# Substitutions in a minibinder against an Azospirillum transposase

The starting design was an 80-residue minibinder with three helices. It sat against an Azospirillum IS204/IS1001/IS1096/IS1165 transposase DDE domain-containing protein, possibly represented here by a single domain.

Target sequence: MPTSADTVLRLVRALPLPECAPPSVLGVDDWALRKGRSYGTILVDLKARRVVDLLPDRTAQTLTDWLNDRDTVTVIARDRSTEYARGSALGAPGAVQVADR

Starting design: QKLYEFMKAFLRISQIFGVTYDEFMKYLKYMREAVNAYEEEKEEEGEDEDEDEEERFIANLMVSIMAEIRKEMAKKKAAQ

The binder's first helix lay between a target helix bearing Leu9, Val12 and Arg13 and a strand bearing Val51 to Leu54. Its second helix ran from target Arg49 to the Leu33–Lys35 loop, which its third helix also reached.

All structures and binding changes came from a computational model, and none was measured. Each mutant was built on and compared with the working design, initially the starting sequence, and was carried forward only where stated.

## p.Glu41Ala

The helix 2 substitution p.Glu41Ala was predicted to be neutral. Neither side chain kept a steady contact with the target, so the deleted charge had no partner there to lose.

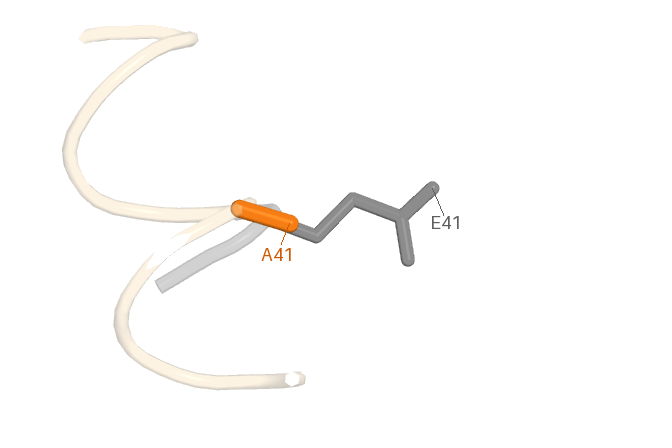
The p.Glu41Ala site, with the old side chain gray and the new one orange; target residues, blue in these close-ups, are too distant to appear. The close-ups each come from a single predicted structure, whose polar contacts are dashed; the text goes by what most predictions agree on, which may be fewer bonds.

## p.Leu3Ile and p.Met66Leu

Combining p.Leu3Ile in helix 1 with p.Met66Leu in helix 3 left predicted binding about the same. Leu3 had grazed target Leu33, whereas Ile3 nestled against target Trp31, Leu33 and Tyr39. Position 66 stayed peripheral, brushing target Val8 instead of Val12. The added hydrophobic contact brought no net benefit.

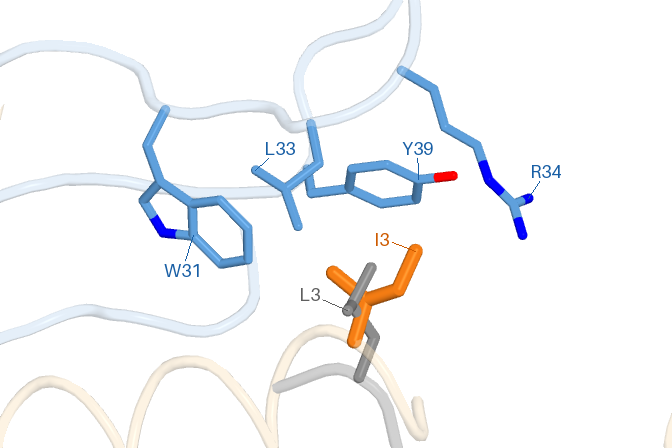
p.Leu3Ile beside target Trp31, Leu33, Arg34 and Tyr39.

## p.Glu39Gln

In helix 2, p.Glu39Gln was computed to be neutral. Glu39 had lain against target Arg34 in a salt bridge, while the uncharged amide hardly reached it. That bridge seemed dispensable, although small gains elsewhere may have compensated.

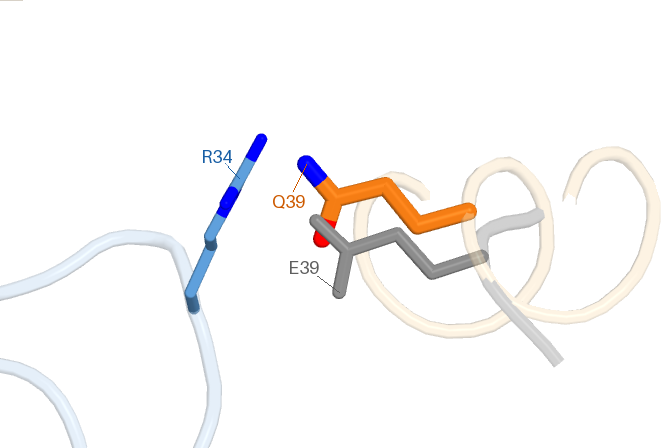
p.Glu39Gln near target Arg34.

## p.Glu54Asp

By the model, the helix 3 mutant p.Glu54Asp was about as likely to bind as the working design. Aspartate, one methylene shorter, lost the salt bridge to target Arg34, suggesting that this ion pair also contributed little.

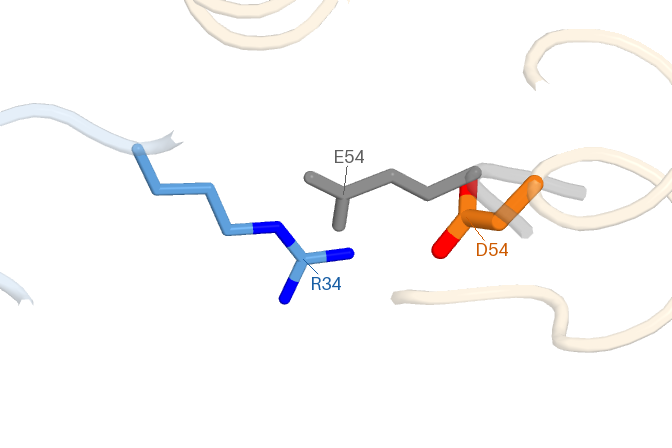
p.Glu54Asp near target Arg34.

## p.Arg12Phe

The helix 1 substitution p.Arg12Phe was predicted to weaken binding. Arg12 had hydrogen-bonded to the backbone of target Val12, Arg13 and Leu15, where the target helix ends and leaves carbonyls exposed. Phenylalanine still touched target Val12 and Leu17, but its ring cannot donate such bonds, which probably explained the cost.

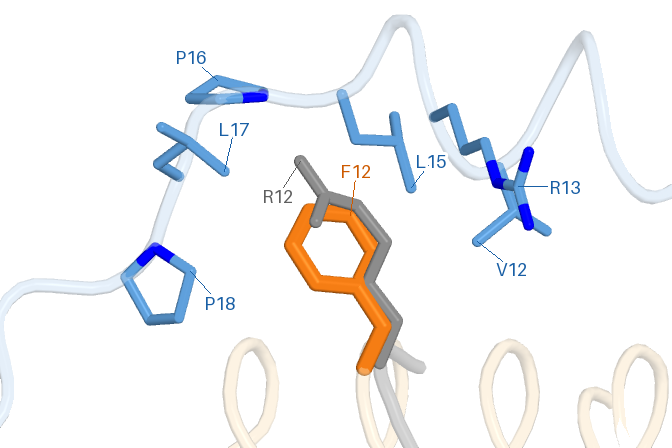
p.Arg12Phe among target Val12, Arg13, Leu15 and Leu17.

## p.Arg12His

At the same position, p.Arg12His was predicted to be neutral. Histidine kept backbone hydrogen bonds to target Val12 and Leu15 and rested against Val12, Arg13 and Leu17. A well-placed donor thus appeared to matter more than a full positive charge.

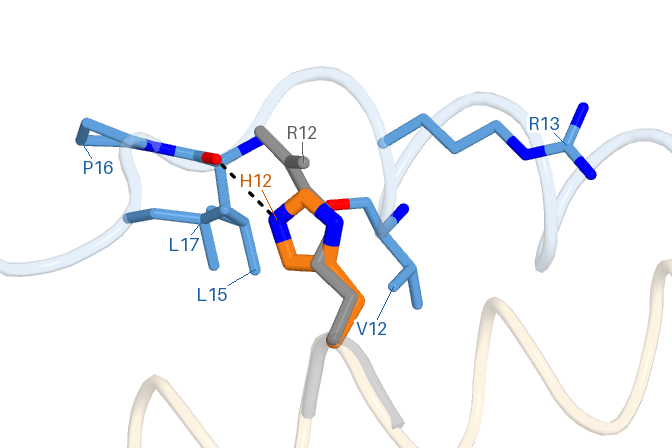
p.Arg12His among target Val12, Arg13, Leu15 and Leu17.

## p.Asp22Asn

Introducing p.Asp22Asn into helix 2 made no appreciable difference to computed binding. The salt bridge to target Arg49 disappeared, and asparagine found no stable partner. Water competes for surface charges, which may have limited the bridge's value.

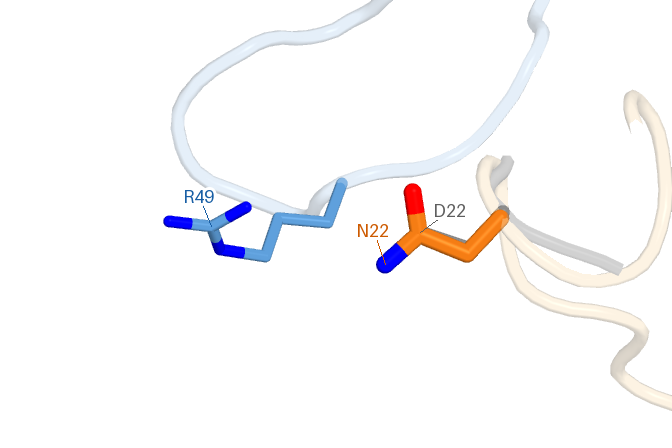
p.Asp22Asn near target Arg49.

## p.Ala9Asp and p.Phe24Met

Together, p.Ala9Asp in helix 1 and p.Phe24Met in helix 2 were computed to be unfavorable. Asp9 exchanged alanine's nonpolar contact with target Val12 for a salt bridge to target Arg13, while binder Glu5 lost its own bridge to that arginine. Met24 retained phenylalanine's contact with target Val51 but not Ile42. Either substitution could have been responsible.

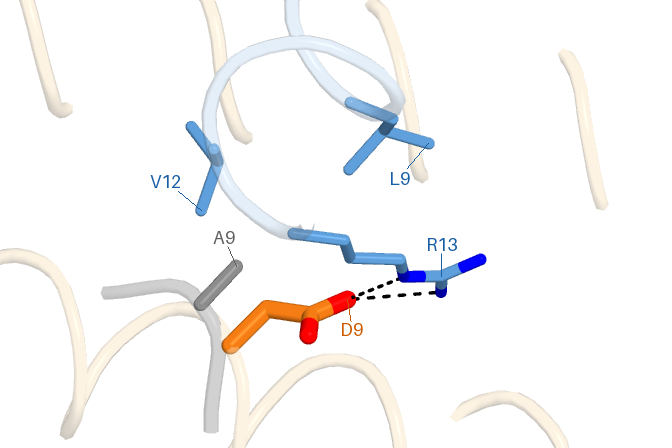
p.Ala9Asp beside target Leu9, Val12 and Arg13.

## p.Phe6Trp and p.Thr20Tyr

The pairing of p.Phe6Trp in helix 1 and p.Thr20Tyr in the following loop was predicted to be neutral. Tryptophan covered target Ala5 and Leu9, as phenylalanine had. Where threonine had skimmed target Arg49, tyrosine lay along Arg49 and Arg50 and hydrogen-bonded to the latter. The larger side chains were accommodated without evident gain.

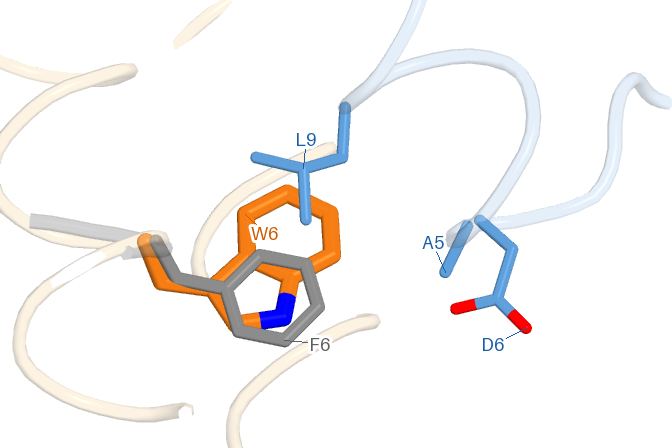
p.Phe6Trp beside target Ala5, Asp6 and Leu9.

## p.Val19Leu

In the loop between helices 1 and 2, p.Val19Leu was predicted to strengthen binding. Valine had only brushed target Arg50, whereas Leu19 formed a backbone hydrogen bond with it. Binder Tyr21 also gained contact with target Val51, and binder Val35 with target Leu33. Leucine's side chain cannot hydrogen-bond, so it may have helped by reseating the loop. This mutant became the working design.

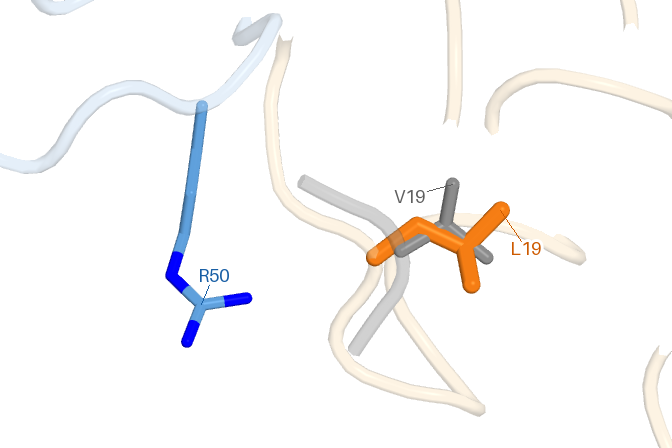
p.Val19Leu near target Arg50.

## p.Arg12Tyr and p.Leu28Ile

With p.Arg12Tyr in helix 1 and p.Leu28Ile in helix 2, the mutant was less likely to bind, by the model. Tyr12 lay against target Val12, Arg13 and Leu17 but, despite its hydroxyl, made none of arginine's backbone hydrogen bonds. Position 28 remained marginal to target Leu33, and the Leu19 bond to target Arg50 vanished. The resemblance to p.Arg12Phe implicated position 12 without excluding position 28.

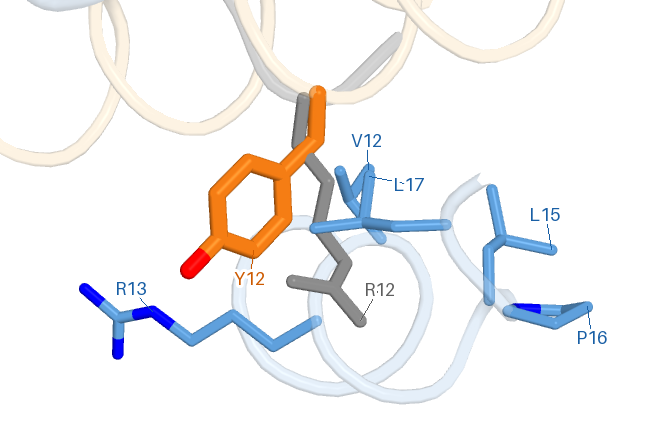
p.Arg12Tyr among target Val12, Arg13, Leu15 and Leu17.

## p.Leu3His and p.Gly18Asp

Predicted binding was essentially unchanged by p.Leu3His in helix 1 with p.Gly18Asp in the adjoining loop. Position 3 stayed against target Leu33 and traded target Tyr39 for Arg34. Asp18 formed a salt bridge with target Arg50 in place of glycine's backbone hydrogen bond. These exchanges may have balanced out.

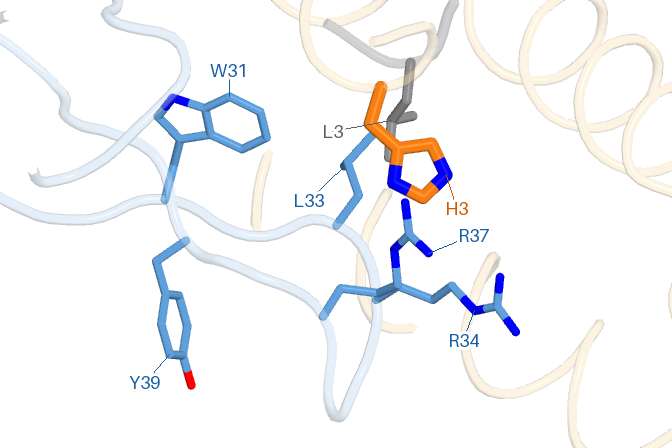
p.Leu3His near target Trp31, Leu33, Arg34 and Tyr39.

## p.Leu28Tyr

The model rated p.Leu28Tyr, in helix 2, as neutral. Leucine had scarcely met target Leu33, while tyrosine spread across Trp31, Ala32 and Leu33 and hydrogen-bonded to the Ala32 backbone. However, binder Arg32 lost its bond to that backbone and binder Val35 lost contact with Leu33. Tyrosine apparently took over its neighbors' work.

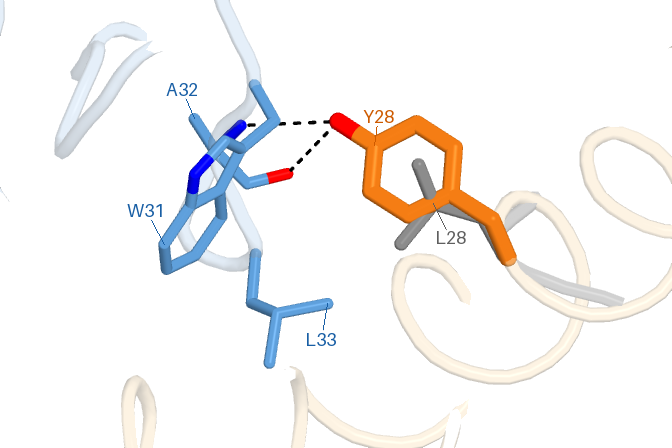
p.Leu28Tyr beside target Trp31, Ala32 and Leu33.

## p.Phe6Met and p.Phe24Leu

The double substitution p.Phe6Met (helix 1) and p.Phe24Leu (helix 2) was predicted to be deleterious. Met6 kept target Leu9 but lost Ala5, and Leu24 kept target Val51 but lost Ile42. Binder Met7 and Leu11 also came away from target Leu54. The smaller side chains plausibly filled the hydrophobic interface less well, though their effects could not be separated.

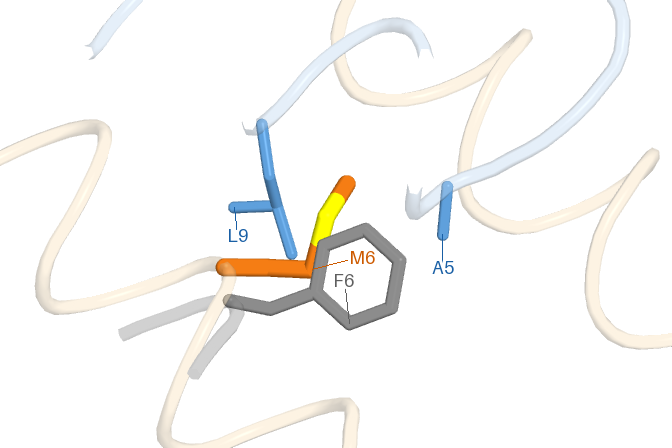
p.Phe6Met beside target Ala5 and Leu9.

## p.Glu5Met

For p.Glu5Met in helix 1, the prediction was neutral. Methionine preserved glutamate's contact with target Leu9 and gave up the salt bridge to target Arg13, so a nonpolar chain of similar length seemed sufficient.

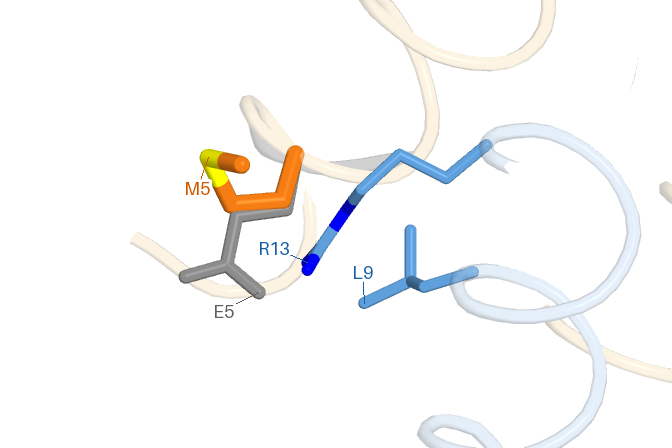
p.Glu5Met beside target Leu9 and Arg13.

## p.Leu3His and p.Glu39Ala

Pairing p.Leu3His in helix 1 with p.Glu39Ala in helix 2 was computed to be favorable. His3 kept target Leu33 but lost target Tyr39, and Ala39 touched target Arg34 without glutamate's salt bridge. Elsewhere, binder Tyr21 gained a hydrogen bond to target Asp29, Met25 reached target Ile42 as Phe24 left it, and Met31 met target Leu33.

A resettling of helix 2 may have explained the benefit, but neither substitution was tested alone. Both joined p.Val19Leu in the working design.

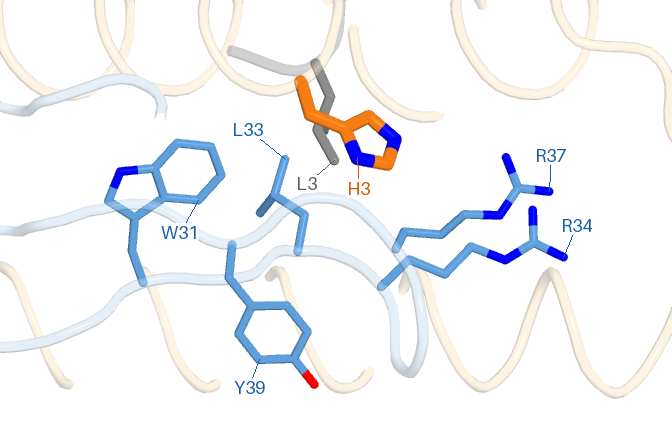
p.Leu3His near target Trp31, Leu33, Arg34 and Tyr39.

## p.Arg32Met

In helix 2, p.Arg32Met was predicted to weaken binding. Methionine touched target Ala32 and Leu33 just as arginine had, so the direct contacts did not explain the result. The cost may have been indirect: binder Asn36 lost its backbone hydrogen bond to target Leu33 and its contact with Arg34, and Tyr21 lost its bond to target Asp29.

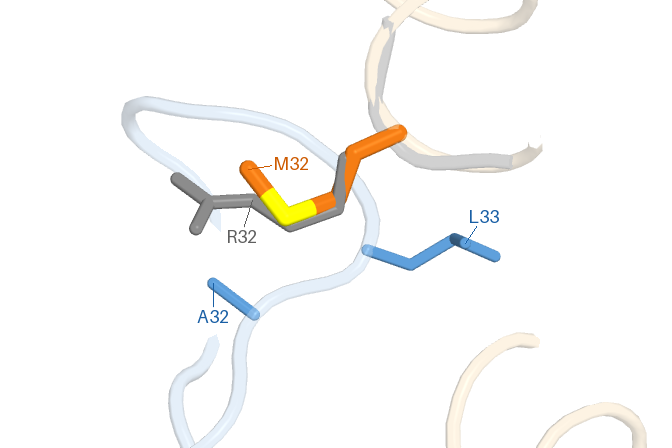
p.Arg32Met beside target Ala32 and Leu33.

## p.Phe24Ile

The helix 2 substitution p.Phe24Ile was predicted to be strongly deleterious. Isoleucine still touched target Val51, but binder Gly18 lost its backbone hydrogen bond to target Arg50, and Tyr21 lost its bonds to target Asp29 and the Arg49 backbone. The phenyl ring probably held this region in position. That reading also fitted the unfavorable Met24 and Leu24 double mutants.

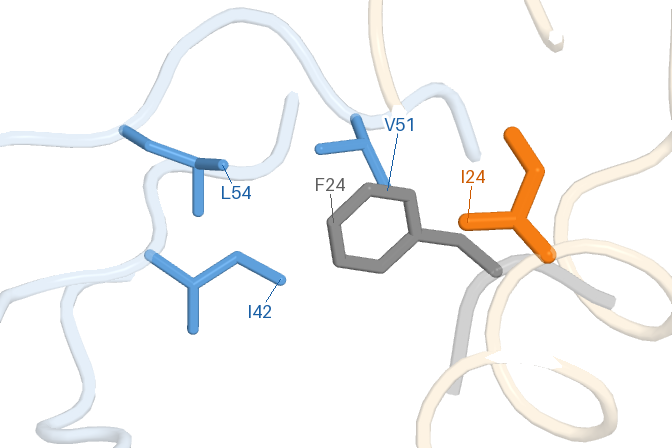
p.Phe24Ile near target Ile42, Val51 and Leu54.

## p.Ile16Val

Shortening a helix 1 side chain with p.Ile16Val was computed to be neutral. Valine maintained the contact with target Leu15, suggesting that isoleucine's extra carbon was unnecessary.

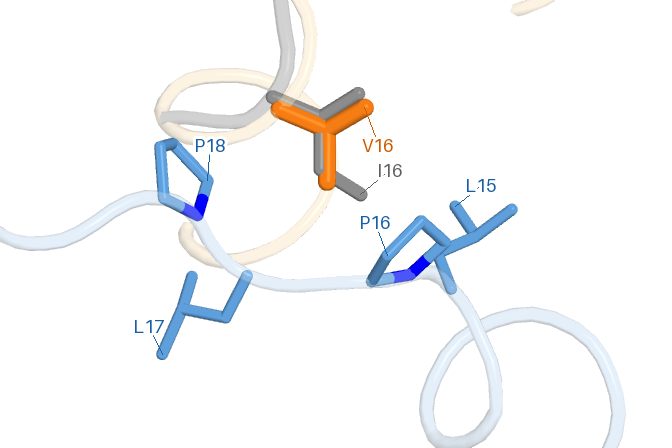
p.Ile16Val beside target Leu15, Pro16, Leu17 and Pro18.

## The final design

The best design overall carried p.Leu3His, p.Val19Leu and p.Glu39Ala. By the model, it was far more likely to bind than the starting design, and its interface was predicted with confidence.

Final sequence: QKHYEFMKAFLRISQIFGLTYDEFMKYLKYMREAVNAYAEEKEEEGEDEDEDEEERFIANLMVSIMAEIRKEMAKKKAAQ

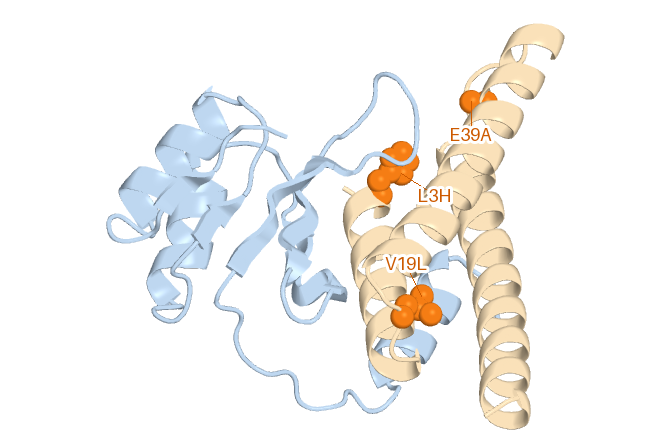
The final complex, with the target pale blue, the binder pale orange and side chains that differ from the start as orange spheres.

## What the target wants from a binder

The predictions favored a hydrophobic core, with an aromatic residue at binder position 6 over target Ala5 and Leu9, and phenylalanine at 24 against target Val51. Binder Tyr4, Met7 and Leu11 covered target Leu54, and Tyr21 bonded to target Asp29 and Arg49, though none of these was varied.

At binder position 12, the model favored arginine or histidine, able to hydrogen-bond to the end of the target helix. It also preferred leucine at 19, arginine at 32, and histidine at 3 together with alanine at 39.

The predictions argued against aliphatic replacements for Phe24, phenylalanine and probably tyrosine at 12, and methionine at 32. Salt bridges from binder positions 5, 22, 39 and 54 appeared individually expendable, and extra contacts offered little when they displaced existing ones.